Nanobody substitutions against a Post-SET domain-containing protein

The target was a Post-SET domain-containing protein from Actinomycetota.

Target sequence: MNREERIGMNEAVFRDVNERIQDVASAFDLTKEPLDLICECGDASCVERISLTRDEYERVRAESHLFAVASGHVAPDVEEVVETRSGYDVVRKFKGAPAEIAQKTDPRSGS

Starting nanobody, numbered sequentially along the chain: EVQLVESGGGVVQPGGSLRLSCVASRITIAGDPMAWYRQTPGNQRDWLATINSRNKLYYADSVKGRFTVSRDNAKNTVYLQMNSLRPEDTALYYCRDGKYDYWGQGTLVTVSS

Structure prediction before any mutation:
């Protein structure tokens, strides 16, 4: 698996974890508080936490190609920072293989 | 048709310098994330450098301090200045527009004594 594919699969795994965190918070009616999420960067060993409100998180999930990463964790060969916030950046995958992996692995693109 | 055309490759001795150009036609690359890659036969392309949509610069560790990416929006051109070249820098060099996933055809750099 090449570098672009490895990064994309790692980010997809981290996004899946954050989706489960959001699901649990929603199931217990706890989504009024900021979510304590994990960094969605492509480094499989990353242990950073990020805090997003429910509205912030949903804006990231509105597009398959957007991810939330700890500040400065952008992978500049496959993605670009499109929004900087306190404690995290929103990154968008470059077109081509990076975007295709993000789309194919998006749990929300299926019904 | 959209084209990215790399030029400036050639044969240089170790320790030498080259400046590669990537000229875009039929698209405007100002404000696009642009990147340089290289490839040796039988291997996947290696990322080298990015200049993002806000002109922030990023480099792979293998070329940091030796290579510089820049752009000239008036000429619709991205550059890769390569200094202190080594035999392992011998490769076909490509530019890429990351917004549209366009690639050039490449320019050959040979570093040999």
């Amino acid at each position: 698996m090449n570098r672009e594919e490895r990064i994309g699969m790692n980010e997809a795994v981290f996004r899946d974890v954050n989706e489960r965190i959001q699901d649990v918070a929603s199931a217990f009616d706890l989504t009024k508080e900021p979510l304590d999420l994990i960094c969605e960067c492509g480094d499989a060993s990353c242990v950073e936490r990020i805090s997003l409100t429910r509205d912030e998180y949903e804006r990231v999930r509105a597009e398959s190609h957007l991810f939330a990463v700890a500040s400065g964790h952008v992978a500049p060969d496959v993605e670009e920072v499109v929004e900087t916030r306190s404690g995290y950046d929103v990154v968008r995958k470059f077109k081509g293989a990076p975007a295709e992996i993000a789309q194919k692995t998006d749990p929300r693109s299926g019904s | 048709e959209v084209q990215l055309v790399e030029s400036g490759g050639g044969v240089v001795q170790p320790g030498g310098s080259l400046r590669l150009s990537c000229v875009a036609s039929r698209i405007t690359i100002a404000g696009d994330p642009m990147a340089w890659y290289r490839q040796t036969p039988g291997n996947q392309r290696d990322w080298l450098a990015t200049i993002n949509s806000r002109n922030k610069l990023y480099y792979a560790d293998s070329v940091k301090g030796r290579f510089t990416v820049s752009r000239d929006n008036a000429k619709n051109t991205v550059y890769l200045q390569m200094n202190s070249l080594r035999p392992e820098d011998t490769a076909l060099y490509y530019c890429r527009d990351g917004k549209y996933d366009y690639w050039g055809q490449g320019t050959l750099v040979t570093v040999s004594s």

All structures and binding effects described here were computed, not measured.

The first mutant combined P33T in CDR1 with R96M in CDR3. P33 had rested against target E80 and F94, while R96 had formed a salt bridge with target E4 and a hydrogen bond to the K95 backbone. With both in place, predicted binding was far weaker than for the starting baseline. No reliable binding mode emerged. Methionine cannot reproduce arginine's polar contacts, although P33T may also have contributed.

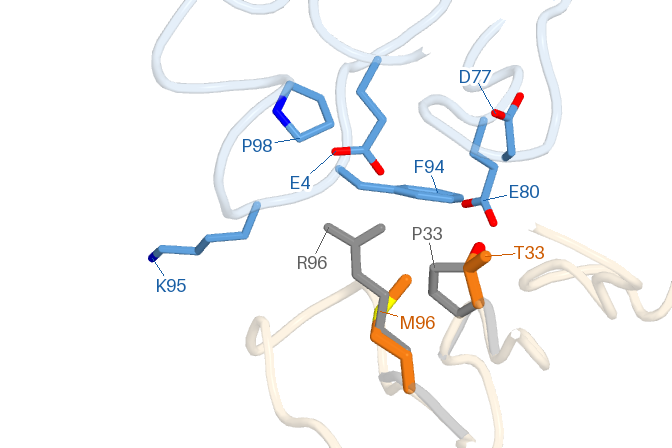
R96M and P33T overlaid on the earlier pose near target E4, E80, F94 and K95, with old side chains gray, new ones orange and target residues blue. Each close-up shows one of several predicted models, with close polar atoms joined by dashes; the text goes by what most predictions agree on, which may be fewer bonds.

R54D and L57I both altered CDR2, where R54 had grazed target V81 and V82 and L57 had made no lasting contact. Their effect on predicted binding was strongly positive, and this mutant became the baseline. Neither new residue engaged the target consistently, though binder R96 now lay against target F94. The contacts did not readily explain so large a gain.

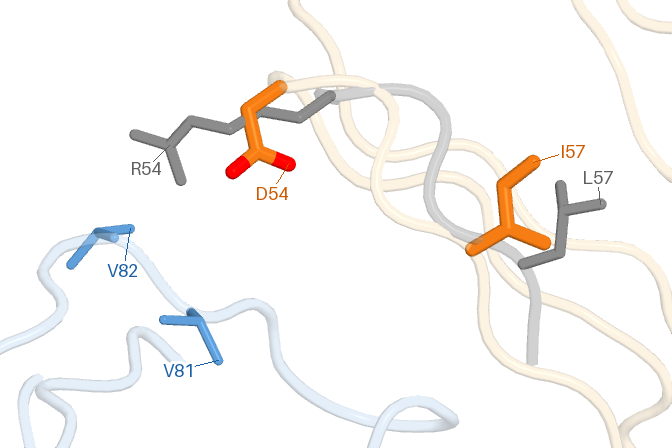
R54D and L57I, with target V81 and V82.

T50F in CDR2 was paired with D101I in CDR3. T50 had touched target P76 and hydrogen-bonded to its backbone, and D101 had lain against target K95 and G96. For modelled binding, the pair was highly detrimental. The nanobody could not be placed with confidence, perhaps because a bulky ring replaced the bonding hydroxyl or because an acid was removed from beside a lysine.

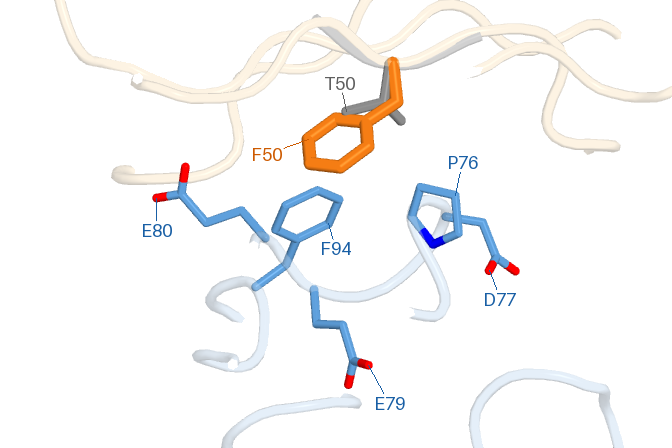
T50F overlaid on the earlier pose, with target P76, D77 and E80.

N52K replaced a CDR2 residue that had contacted target E80, and R96K replaced the arginine that had reached target E4, F94 and K95. Predicted binding dropped sharply, leaving no dependable pose. Lysine retains the charge but lacks arginine's flat, multiply bonding head, so charge alone may not suffice at 96; the longer side chain at 52 could equally have been responsible.

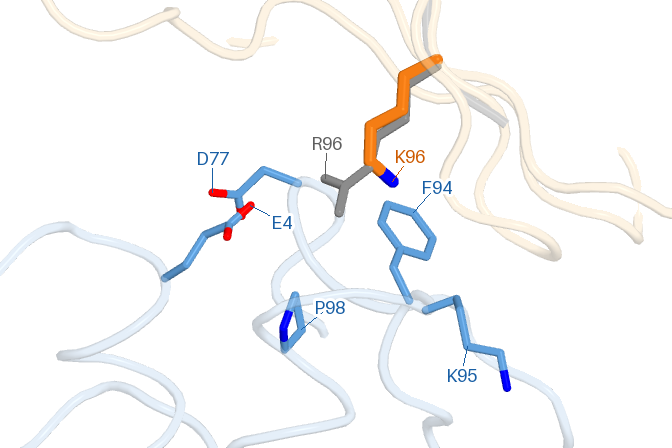
R96K overlaid on the earlier pose, with target E4, F94 and K95.

The next mutant carried S53H and D101N. S53 in CDR2 had hydrogen-bonded to target E80 through both backbone and side chain, and D101 had adjoined target K95 and G96. With these substitutions, computed binding was much weaker than for the baseline. The binding geometry was uncertain. Histidine may have been too large for the serine's site, or the charge at 101 may have mattered.

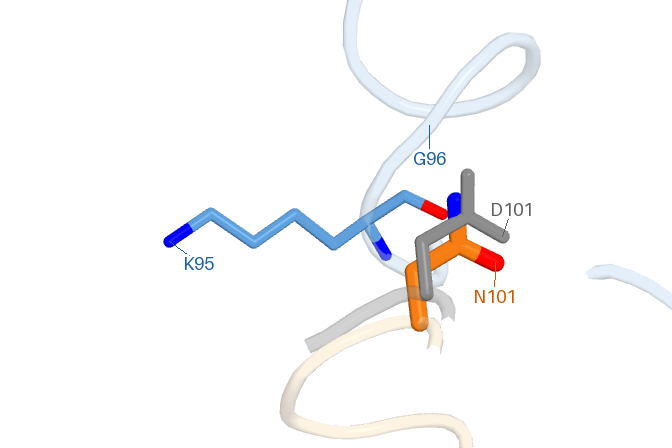
D101N, with target K95 and G96.

T50N and Y58H changed two CDR2 neighbours of target P76: T50 had bonded to its backbone, and Y58 had covered it and target V74. The predicted effect was strongly negative, with no trustworthy pose. Asparagine places its polar atoms differently from threonine, and the smaller, more polar histidine probably suited the hydrophobic patch less well.

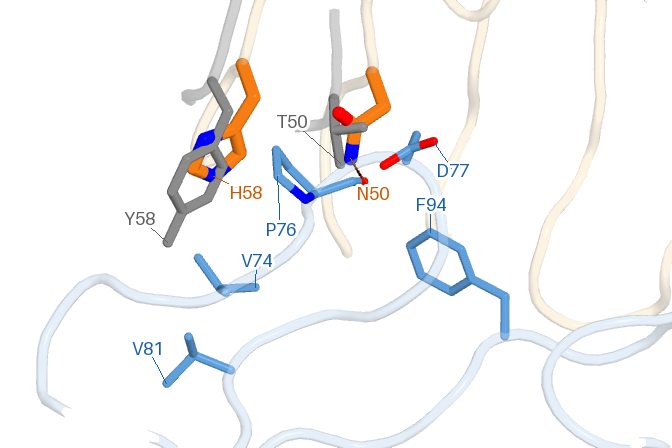
T50N and Y58H, with target V74, P76 and D77.

P33I and Y58F replaced the proline against target E80 and F94 and the tyrosine against target V74 and P76. Together they were very detrimental to predicted binding, and the complex was poorly defined. Phenylalanine preserves the ring, suggesting that either the tyrosine hydroxyl or the compact, rigid proline was important.

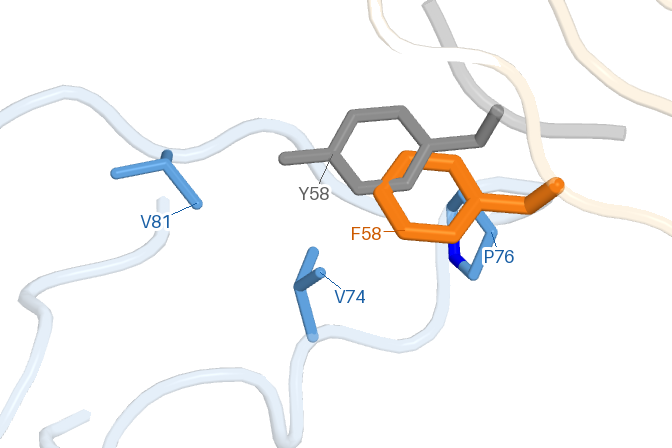
Y58F, with target V74, P76 and V81.

N52A shortened the side chain that had touched target E80, while D101R reversed the charge beside target K95 and G96. Modelled binding fell steeply, and no convincing placement was found. Repulsion between R101 and the target lysine was plausible, though inseparable from the truncation at 52.

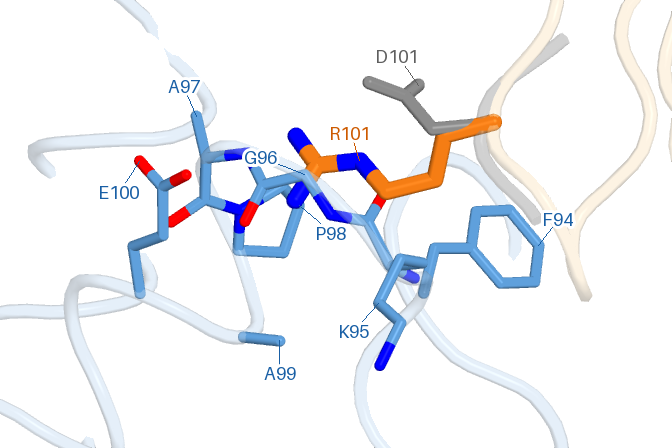
D101R overlaid on the earlier pose, with target F94, K95 and G96.

D32N altered a CDR1 residue with no persistent target contact, and N52D altered the neighbour of target E80. With both in place, predicted binding was about the same, and the baseline was kept. N32 remained unengaged, and D52 lay against E80 despite their like charges. Binder R96 lost its contact with target F94 and its bond to the K95 backbone. Aspartate may have been tolerated because it closely matches asparagine in shape.

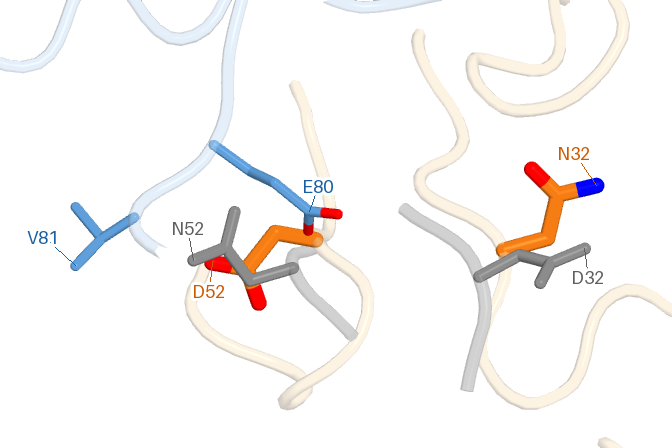
N52D and D32N, with target E80 and V81.

Y100V was combined with D101R in CDR3. Y100 had only brushed target K95, whereas D101 had sat against K95 and G96. The effect on computed binding was strongly negative, and the pose was unreliable. This repeated poor result with R101 was consistent with charge repulsion, although Y100 might have supported the loop.

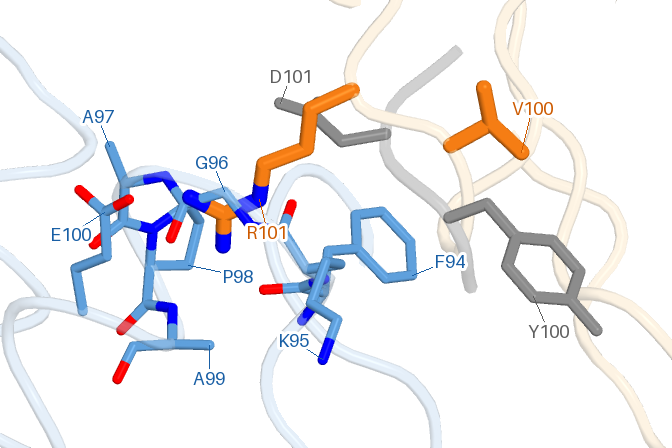
D101R and Y100V overlaid on the earlier pose, with target K95 and G96.

T50I replaced the threonine bonded to the target P76 backbone, and Y100N replaced the tyrosine at the edge of target K95. For predicted binding, the combination was severely detrimental. No credible arrangement resulted. Isoleucine is branched like threonine but has no hydroxyl, so the lost bond was a likely factor, alongside the lost ring at 100.

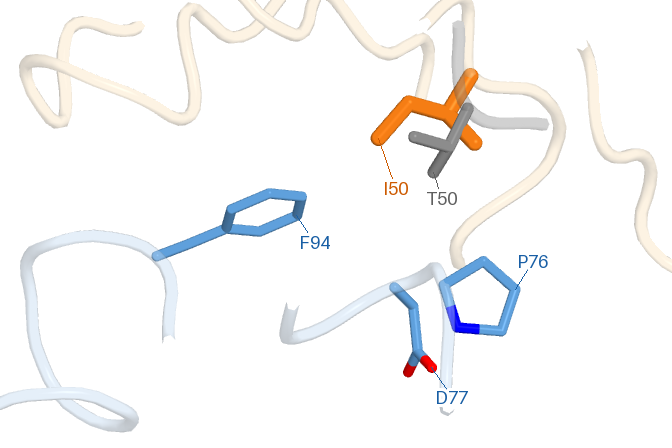
T50I, with target P76, D77 and F94.

N52D was next paired with D54K. N52 had touched target E80, and D54 had made no consistent contact. Predicted binding rose, and this mutant became the baseline. D52 sat near the like-charged E80, while K54 gained a hydrogen bond to the target V82 backbone. Because N52D had been part of a neutral pair, the long lysine's new bond was the likelier source of the gain, although it was never tested alone.

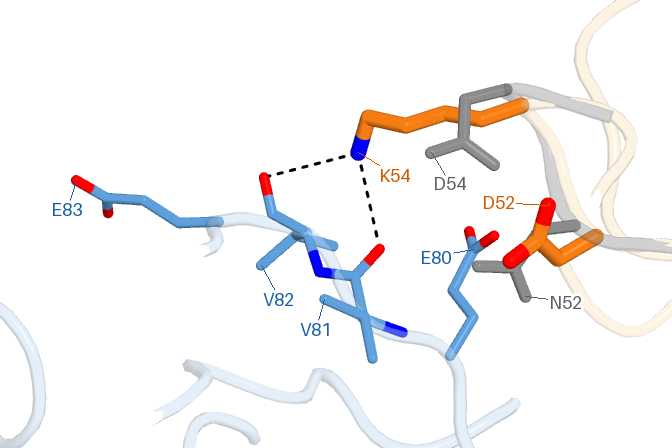
N52D and D54K, with target E80, V81, V82 and E83.

T50I and R96W replaced the threonine bonded to target P76 and the arginine engaging target E4, F94 and K95. With these in place, modelled binding was far weaker than for the baseline. I50 touched target P76 and D77, and W96 touched F94, but neither kept its predecessor's polar interactions. Binder Y37 and G98 also lost their bonds to the target D77 and K95 backbones, and P33 left E80. Nonpolar contact apparently could not replace this bonding network.

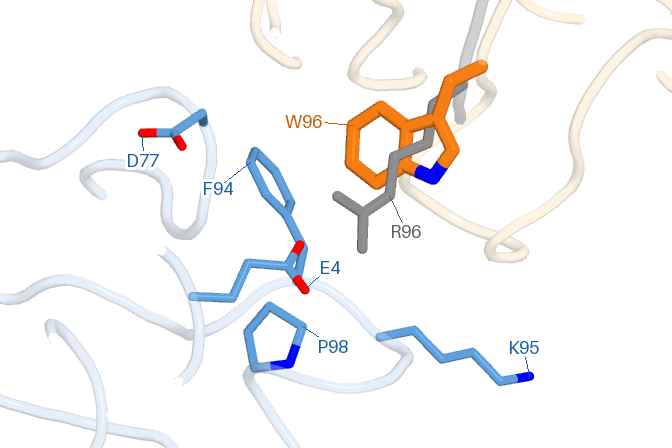
R96W, with target E4, D77, F94 and K95.

G98L and K99Y both lay in CDR3. G98 had formed a backbone-to-backbone hydrogen bond with target K95, which K99 had only skimmed. The predicted effect was negative. L98 contacted target F94 but lost the backbone bond, and Y99 remained peripheral. Binder D52 gained contact with target E80, but the binder-to-target contacts P33–E80, Y37–D77 and R96–F94 disappeared. A side chain at 98 may have prevented the close approach that glycine allowed.

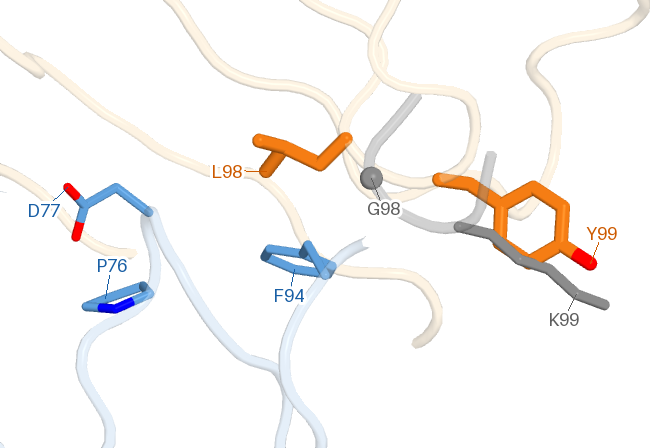
G98L and K99Y, with target P76, D77 and F94.

Y58S removed the ring over target V74 and P76, and G98D replaced the glycine bonded to target K95. The pair was highly detrimental to computed binding, and the nanobody's position became uncertain. Both lost hydrophobic coverage and crowding at 98 were plausible causes.

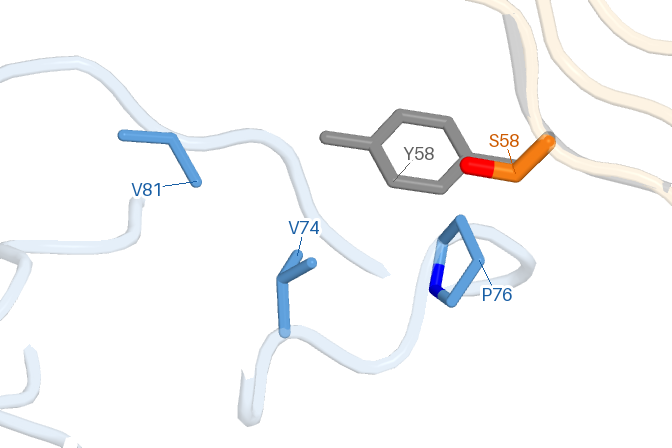
Y58S overlaid on the earlier pose, with target V74, P76 and V81.

P33I was then combined with Y58A, altering the contacts with target E80 and F94 and with V74 and P76, respectively. Predicted binding dropped markedly, without a well-defined complex. Alanine probably covered little of the patch, but P33I had also fared badly when the ring at 58 was retained, so either could have been responsible.

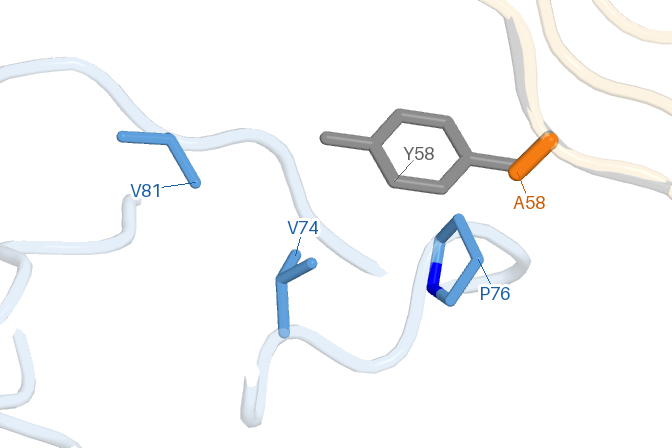
Y58A overlaid on the earlier pose, with target V74, P76 and V81.

R96W was paired with K99Y. R96 had engaged target E4, F94 and K95, and K99 had made marginal contact with K95. With both in place, predicted binding was weaker than for the baseline. W96 retained only the F94 contact, and Y99 stayed marginal. Binder D52 gained contact with target E80, while Y37 lost its bond to target D77. The missing arginine bonds probably contributed. The smaller decline than with T50I and R96W hinted that T50 mattered too.

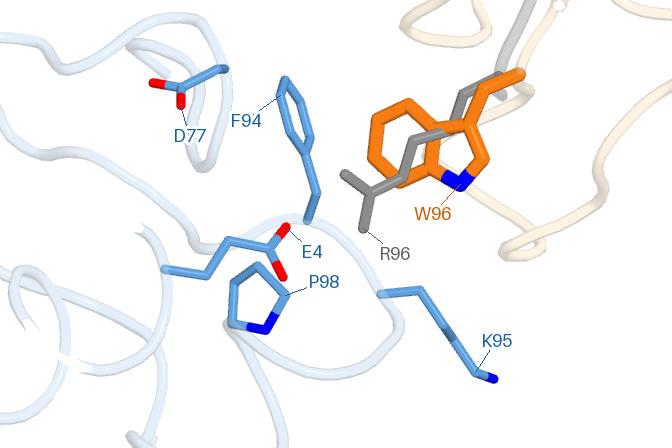
R96W, with target E4, D77, F94 and K95.

D52Y replaced the aspartate near target E80, and G98S replaced the glycine bonded to the target K95 backbone. The effect on modelled binding was strongly negative, and no reliable pose remained. Removing the like-charge pairing evidently did not rescue the mutant; tyrosine may have been too bulky, or even serine too large at 98.

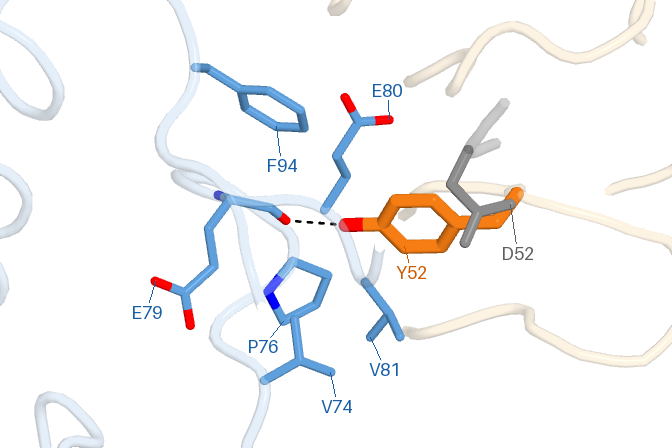
D52Y overlaid on the earlier pose, with target P76, E80 and V81.

The best design carried N52D, R54K and L57I relative to the start. It was predicted to bind far better than the starting nanobody, with moderate confidence in its interface.

Final sequence: EVQLVESGGGVVQPGGSLRLSCVASRITIAGDPMAWYRQTPGNQRDWLATIDSKNKIYYADSVKGRFTVSRDNAKNTVYLQMNSLRPEDTALYYCRDGKYDYWGQGTLVTVSS

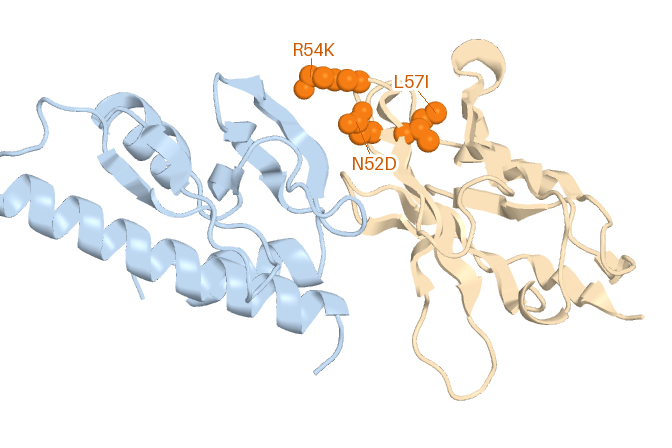
The final complex, with the target pale blue, the binder pale orange and side chains that differ from the start shown as orange spheres.

Overall, the predictions favored a binder that hydrogen-bonded to the target's exposed backbone and covered its small hydrophobic patches. In CDR3, this meant arginine at 96 for target E4, F94 and K95, glycine at 98 for backbone pairing with K95, and aspartate at 101 beside K95 and G96. In CDR2, it meant threonine at 50 for target P76, serine at 53 for E80, tyrosine at 58 over V74 and P76, and a compact asparagine or aspartate at 52, with lysine at 54 reaching the V82 backbone. Binder P33 lay against target E80 and F94. The framework residues Y37, W47 and Q44, which were never varied, contacted target D77, P76 and N2.

The predictions disfavored trading polar contacts at 50 or 96 for hydrophobic ones, enlarging 52, 53 or 98, replacing P33 or Y58, and removing or reversing the charge at 101. Gains came from mutants that altered peripheral CDR2 positions and left the central contacts intact. Because all substitutions were made in pairs, these single-position preferences remained inferences.